The target is a DUF6686 family protein from Fulvivirga: MNCNIETLIVTKNGAITQCRDCQRIGFTFKNLLIGFDPDQFVGFGRFLSRINFEKHCIRHSAKPPYLIINTCHHDIQFALFREEFEEFRDMAQQAKLMLEVLGILGPC

The starting binder is a nanobody, numbered sequentially along its chain: QVQLQESGGGLVQAGDSLRLSCAASGRTESIYIQGWFRQAPGKEREFVAGIRVKTGITHYADFVKGRFTISRDNVKNTVYLQMNSLKPEDTAVYYCAAIVRTKKKSFKIQTLYWGQGTQVTVSS

Predicted structure:
């Protein structure tokens, strides 16, 4: 079955898409694609919105501070610099808002 | 390629009315949905009202409870939010939003555009 893909947001480093046939959400950031069911995606966005980069980042003298974000696979994590995390979080928020509007007013 | 300009915000007292406007400019022929969101300090941006451009179908958030009305002037490409019986809880920055839909080959491309926001403050 071919998935009817709709784009929710595109940014410098990624995109978030939804398959209209199966409702699965794809979150691509740089070299990684993560799949979500819609409710899992909304929960992930809420989790990101609660993160304080300054409190949770890792600081090393040799490189800029970075934040670790867990994925559903315990051996795979994002390591994001401040600007990357801000883009990542903002992508999730915009996609959440788009999903809400489309669920209310979108096509049949 | 779409610009949104809000107007009509201000300071009012509880029970008053206010009318927000949002003029769309640029490549407006592809606008699919226009609507309003709001964001109070410390809260997430939340949907208020929206309208499907072609059909005129509208929808309102539950908290509106018949107090707000969204309408659109197709000639001016302007959407309005008439807000009646305002409450202090309605205090927020109100953002106009538009979803532009285009088709490129076999993909639907949707873009969500935002205005700059207009402050609505309702004093008790």
């Amino acid at each position: 079955m071919n998935c009817n893909i709709e784009t929710l947001i595109v940014t410098k480093n990624g995109a978030i898409t939804q398959c209209r046939d199966c409702q699965r959400i794809g979150f691509t950031f740089k070299n990684l694609l993560i799949g979500f069911d819609p409710d899992q995606f909304v929960g992930f966005g809420r989790f990101l919105s609660r993160i304080n980069f300054e409190k949770h980042c890792i600081r090393h003298s040799a490189k800029p501070p970075y934040l670790i974000i867990n994925t559903c696979h315990h051996d795979i994590q994002f390591a994001l610099f401040r600007e990357e995390f801000e883009e990542f979080r903002d992508m999730a928020q915009q996609a959440k808002l788009m999903l809400e509007v489309l669920g209310i007013l979108g096509p049949c | 390629q779409v610009q949104l300009q809000e107007s009509g915000g201000g300071l009012v007292q509880a029970g008053d009315s206010l009318r927000l406007s949002c003029a769309a400019s640029g490549r407006t022929e592809s606008i699919y949905i226009q609507g309003w969101f709001r964001q109070a300090p410390g809260k997430e941006r939340e949907f208020v009202a929206g309208i499907r451009v072609k059909t005129g179908i509208t929808h309102y958030a539950d908290f509106v409870k018949g107090r707000f009305t969204i309408s659109r002037d197709n000639v001016k490409n302007t959407v309005y939010l008439q807000m009646n019986s305002l409450k202090p809880e309605d205090t927020a920055v109100y953002y106009c939003a538009a979803i532009v839909r285009t088709k490129k080959k076999s993909f639907k491309i949707q873009t969500l555009y935002w205005g700059q926001g207009t402050q609505v403050t309702v004093s008790s």

All structures and changes in binding described here come from computation, not experiment.

What happens with Tyr32→Asp and Ile99→Tyr in the binder, where Tyr32 rests on the target's Gly106 and Pro107, and Ile99 on its Met98, Val101 and Leu102? The pair is expected to hurt, so the starting design remains the template, the best design so far. No reliable pose emerges, leaving no contacts to explain why.

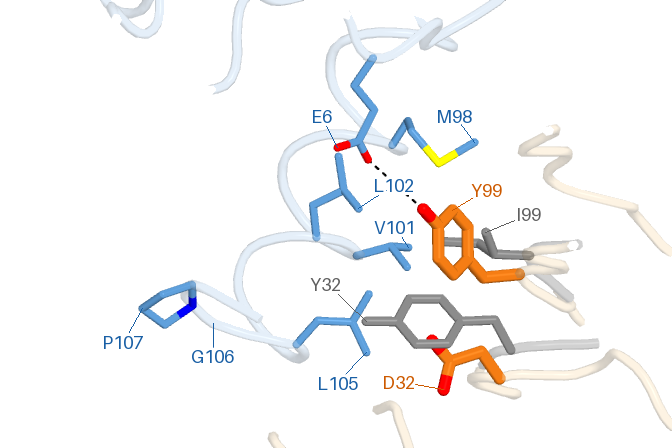
Tyr32→Asp and Ile99→Tyr, with old side chains gray, new ones orange and target residues, including Met98 and Pro107, blue. In every panel, a dashed line is a polar contact in that particular model; the text follows the consensus of the predictions, so the two can differ.

What about Ile99→Val with Leu112→Phe, whose leucine lies against the target's Leu97 and Met98? This variant is predicted to bind better and becomes the template. Val99 keeps only the target's Met98, while Phe112 adds Val101 to the leucine's contacts, and the binder's Lys108 gains a backbone hydrogen bond with target Thr7. The ring may cover helix surface that the smaller valine leaves free.

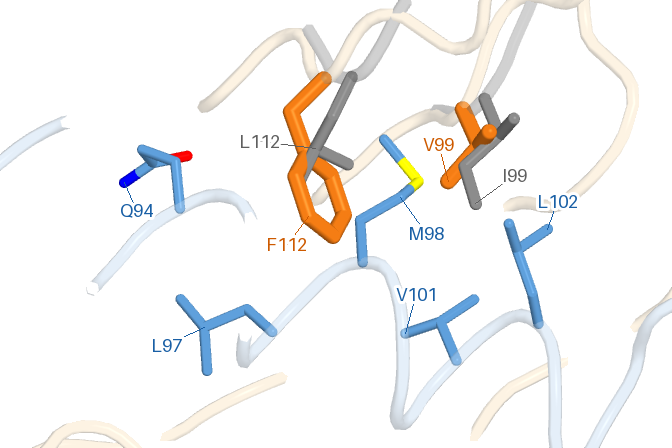
Ile99→Val and Leu112→Phe beside target Leu97, Met98 and Val101.

The binder's Arg52 touches target Leu105 and hydrogen-bonds to the backbone there and at Gly106. How does Arg52→Tyr fare alongside Phe112→Val? Predicted binding is much weaker. The pose is too uncertain to interpret, though valine probably covers less of the helix than phenylalanine does.

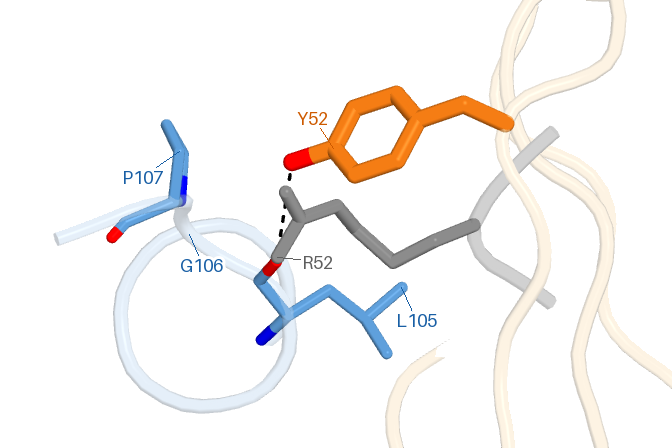
Arg52→Tyr near target Leu105, Gly106 and Pro107.

And Arg52→Glu with Ile33→Leu, where the isoleucine meets the target's Val101 and Leu105? These mutations are expected to hurt. Glu52 still touches the target's Leu105 but loses both backbone bonds, and Leu33 only grazes that residue. A likely factor is that glutamate cannot donate hydrogen bonds to backbone carbonyls.

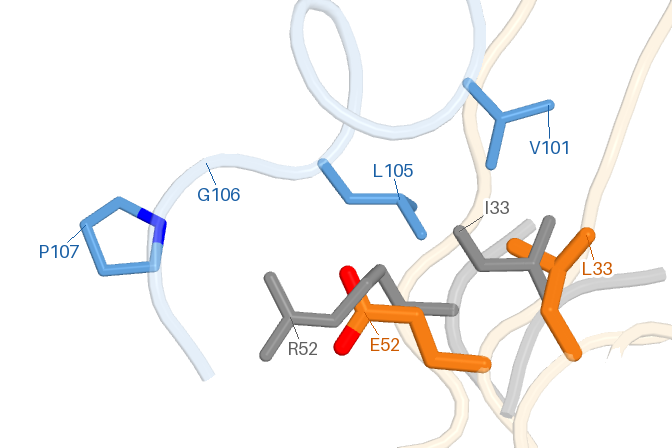
Arg52→Glu and Ile33→Leu with target Val101, Leu105 and Gly106.

What if Arg52→Ile accompanies Ile57→His, at a position that just brushes the target's Leu105? The variant is predicted to bind worse. Ile52 lies against that leucine without hydrogen bonds, and His57 finds no lasting partner. Nonpolar contact seems a poor substitute for bonding to the backbone here.

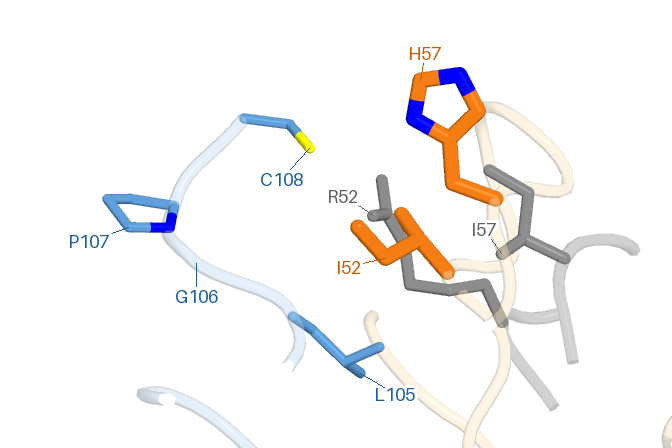
Arg52→Ile and Ile57→His near target Leu105 through Cys108.

Do Ile51→Ala and Thr111→Leu matter, when the old residues only skim the target's Leu105 and Met98, respectively? They are predicted to weaken binding. Both new residues stay marginal, but the binder's Tyr32 loses target Gly106 and its Lys108 stops packing against target Glu6. The effect may be indirect, through loop shape.

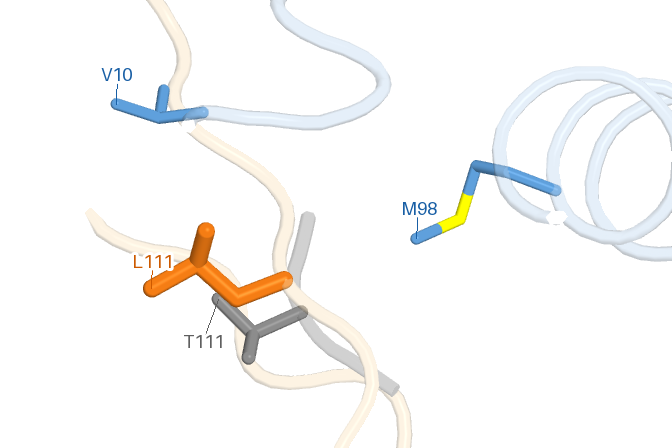
Thr111→Leu beside target Val10 and Met98.

In the template, Arg101 grazes the target's Pro107, while Gln110 contacts its Met98 and Leu102 and pairs backbones with its Thr7. What follows from Arg101→Gln and Gln110→Gly? They are expected to hurt badly. Gln101 has no stable contact, Gly110 hardly reaches the target's Met98, and the binder shifts. Glycine's flexibility and missing side chain plausibly loosen CDR3, the third binding loop.

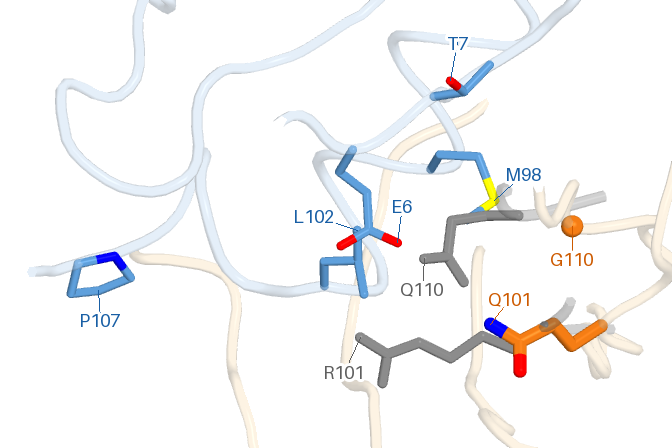
Arg101→Gln and Gln110→Gly with target Thr7, Met98, Leu102 and Pro107.

How about Gln110→Tyr with Lys108→Arg, whose lysine leans on the target's Glu6 and bonds to its Thr7 backbone? This combination is predicted to strengthen binding and is carried forward. Arg108 forms a salt bridge with target Glu6 and backbone bonds with Ile5 and Thr7, despite the target's positive Arg20 nearby. Tyr110 keeps the glutamine's contacts and adds packing against that same glutamate. Together they probably tie the loop to both strand and helix.

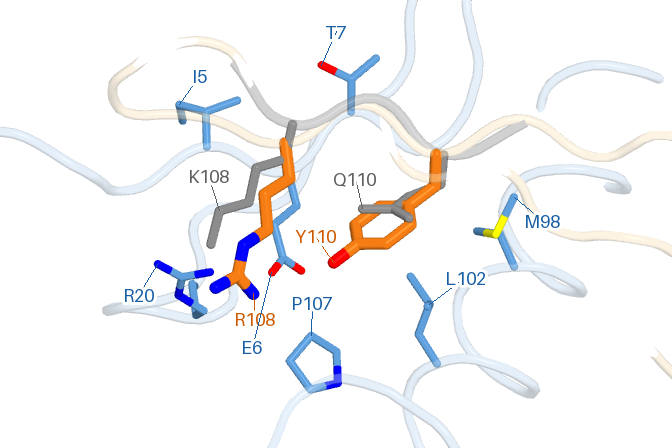
Lys108→Arg and Gln110→Tyr among target Ile5, Glu6, Thr7, Arg20 and Met98.

What do Tyr110→Arg and Phe112→Leu do, replacing two rings that share the target's Met98? The variant is predicted to bind far worse. Arg110 gains a salt bridge with target Glu6 but sits near target Arg20. Leu112 misses the target's Val101, and the binder's Arg52 loses its backbone bonds. Repulsion and reduced packing may outweigh the new charge pair.

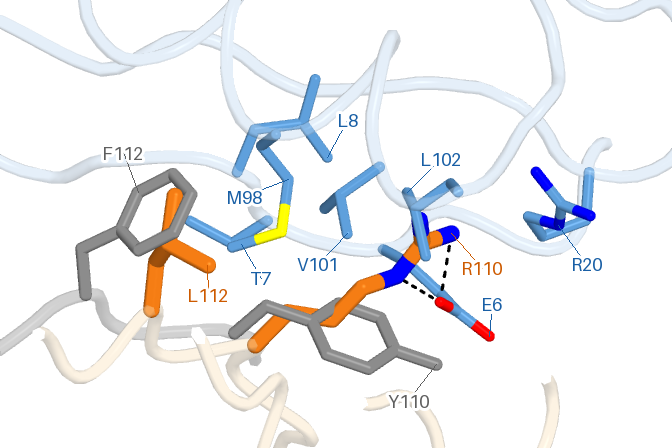
Tyr110→Arg and Phe112→Leu with target Glu6, Arg20, Met98 and Val101.

What of Arg108→Thr, at the partner of target Glu6, together with Phe112→Trp on the helix? Expected binding drops sharply. Trp112 touches the same residues as phenylalanine, but Thr108 retains only a hydrogen bond to target Thr7. The binder moves, breaking the salt bridge from its Glu44 to target Lys96. Lost charge, added bulk or both could be responsible.

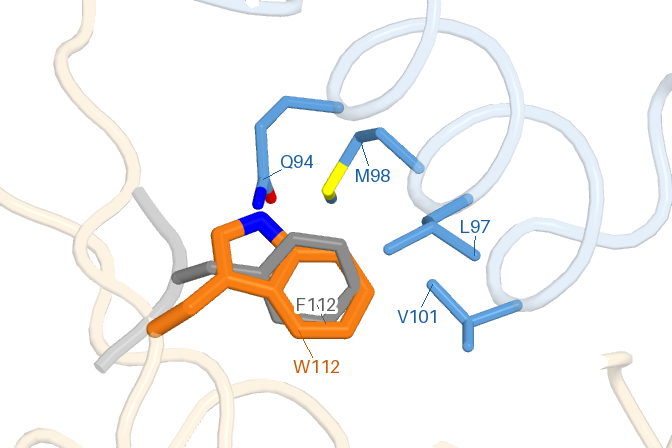
Phe112→Trp beside target Gln94, Leu97, Met98 and Val101.

The template's Tyr32 sits on target Pro107, and its Val99 on target Met98. Do Tyr32→Leu and Val99→Thr help or hurt? They are expected to hurt. Leu32 makes no persistent contact, while Thr99 still meets the methionine. Proline often favors an aromatic neighbor, and a hydroxyl may suit the nonpolar helix face poorly.

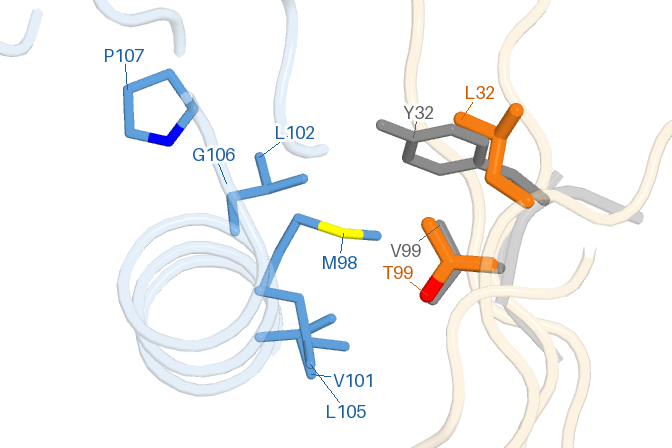
Tyr32→Leu and Val99→Thr near target Met98 and Pro107.

What if Arg52→Leu, at the residue bonded to the target's Leu105 and Gly106, joins Thr111→Leu at the interface edge? Binding is predicted to weaken. Leu52 scarcely touches target Leu105, the binder's Phe47 loses it, and Leu111 stays peripheral. The missing hydrogen bonds are a likely cause.

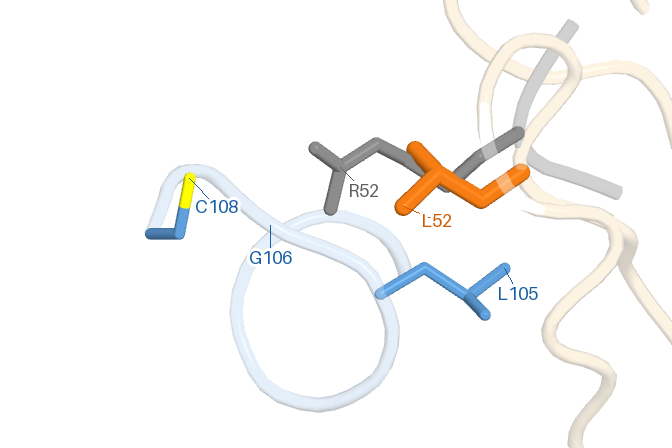
Arg52→Leu with target Leu105, Gly106 and Cys108.

How do Ile33→Leu and Phe107→Ile fare, given that Ile33 contacts the target's Val101 and Leu105, and Phe107 its Ile5? This variant is predicted to bind worse. Leu33 keeps both partners, but Ile107 only brushes the target's Ile5 and Thr7, which suggests that the ring's reach is useful.

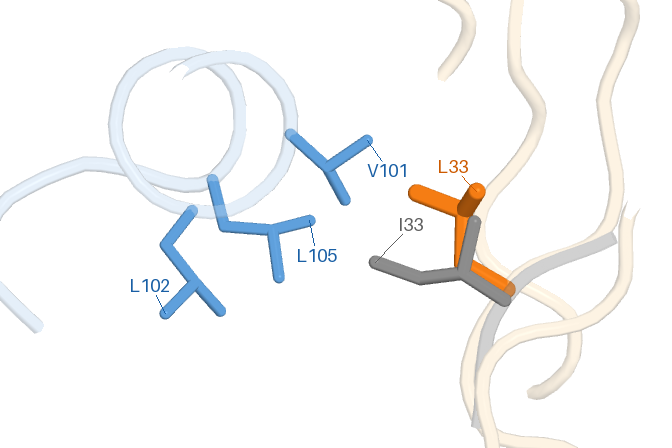
Ile33→Leu beside target Val101, Leu102 and Leu105.

And Arg52→Phe with Val99→Ile, at positions facing the target's Leu105 and Met98? They are predicted to weaken binding greatly. Phe52 touches target Leu105 and Cys108, and Ile99 regains target Val101, but the arginine's hydrogen bonds are gone. Extra packing apparently fails to compensate, and isoleucine might crowd the binder's Phe112.

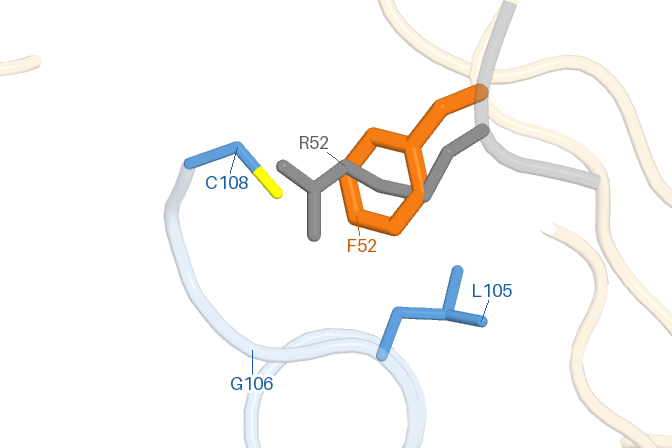
Arg52→Phe near target Leu105, Gly106 and Cys108.

What happens when Arg108→Thr comes with Phe112→Val, changing residues that hold the target's strand and helix, respectively? The pair is expected to hurt severely. No dependable pose is found, so weakening of both anchors is only a guess.

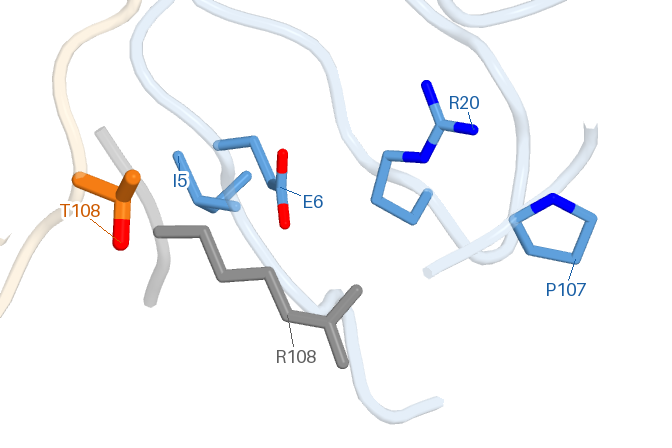
Arg108→Thr with target Ile5, Glu6 and Arg20.

What about Arg52→Asn with Ile57→Arg, where Arg52 bonds to the target's Leu105 and Gly106 and Ile57 lightly touches that leucine? The variant is predicted to bind better and becomes the template. Asn52 keeps the bond to target Leu105, while Arg57 rests on that residue and bonds to the target backbone at Ile104, Leu105 and Gly106. Carbonyls at a helix end lack partners within the helix, and these donors probably satisfy them together.

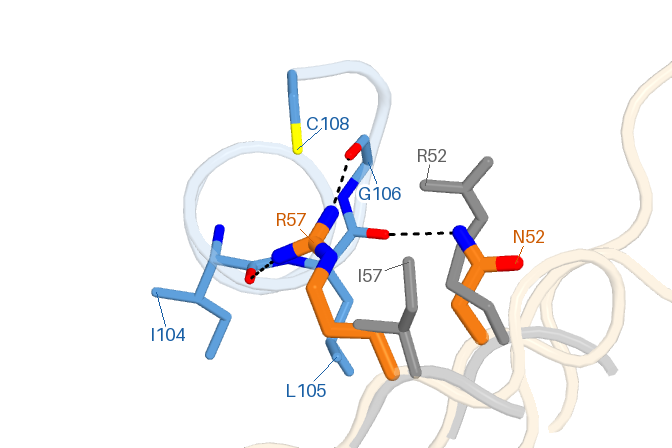
Arg52→Asn and Ile57→Arg beside target Ile104, Leu105 and Gly106.

The best design overall carries Arg52→Asn, Ile57→Arg, Ile99→Val, Lys108→Arg, Gln110→Tyr and Leu112→Phe, and is predicted to bind far better than the start, with a confidently modelled interface: QVQLQESGGGLVQAGDSLRLSCAASGRTESIYIQGWFRQAPGKEREFVAGINVKTGRTHYADFVKGRFTISRDNVKNTVYLQMNSLKPEDTAVYYCAAVVRTKKKSFRIYTFYWGQGTQVTVSS

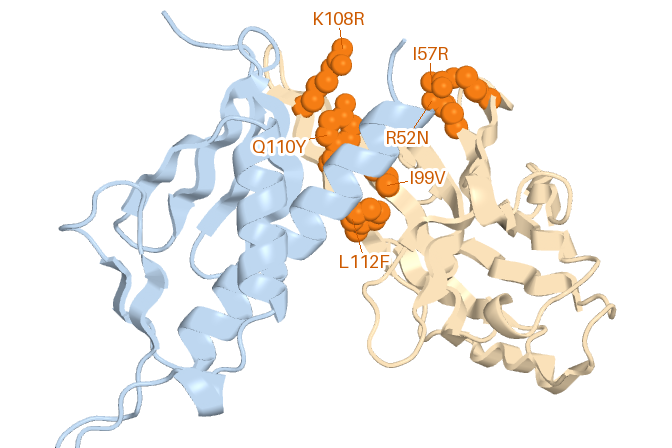
The final complex, with the target pale blue, the binder pale orange and mutated side chains as orange spheres.

The predictions favor a binder that holds three parts of this target, although the mutations come in pairs and none earns credit alone. Along the target's nonpolar helix face, from Leu97 to Leu105, they favor aromatic Tyr110 and Phe112 with a compact Val99, supported by the binder's Ile33, Phe37, Phe47 and Trp114. At the helix end, they favor hydrogen-bond donors, here Asn52 and Arg57, with Tyr32 against target Pro107. Along the target's strand from Ile5 to Thr7, they favor backbone pairing with CDR3, a ring at binder position 107 and a long, positive side chain at 108 for target Glu6.

The same predictions argue against acidic, aliphatic or aromatic replacements at binder position 52, threonine at 108, glycine or arginine at 110, and moving to either a smaller or a bulkier side chain than phenylalanine at 112.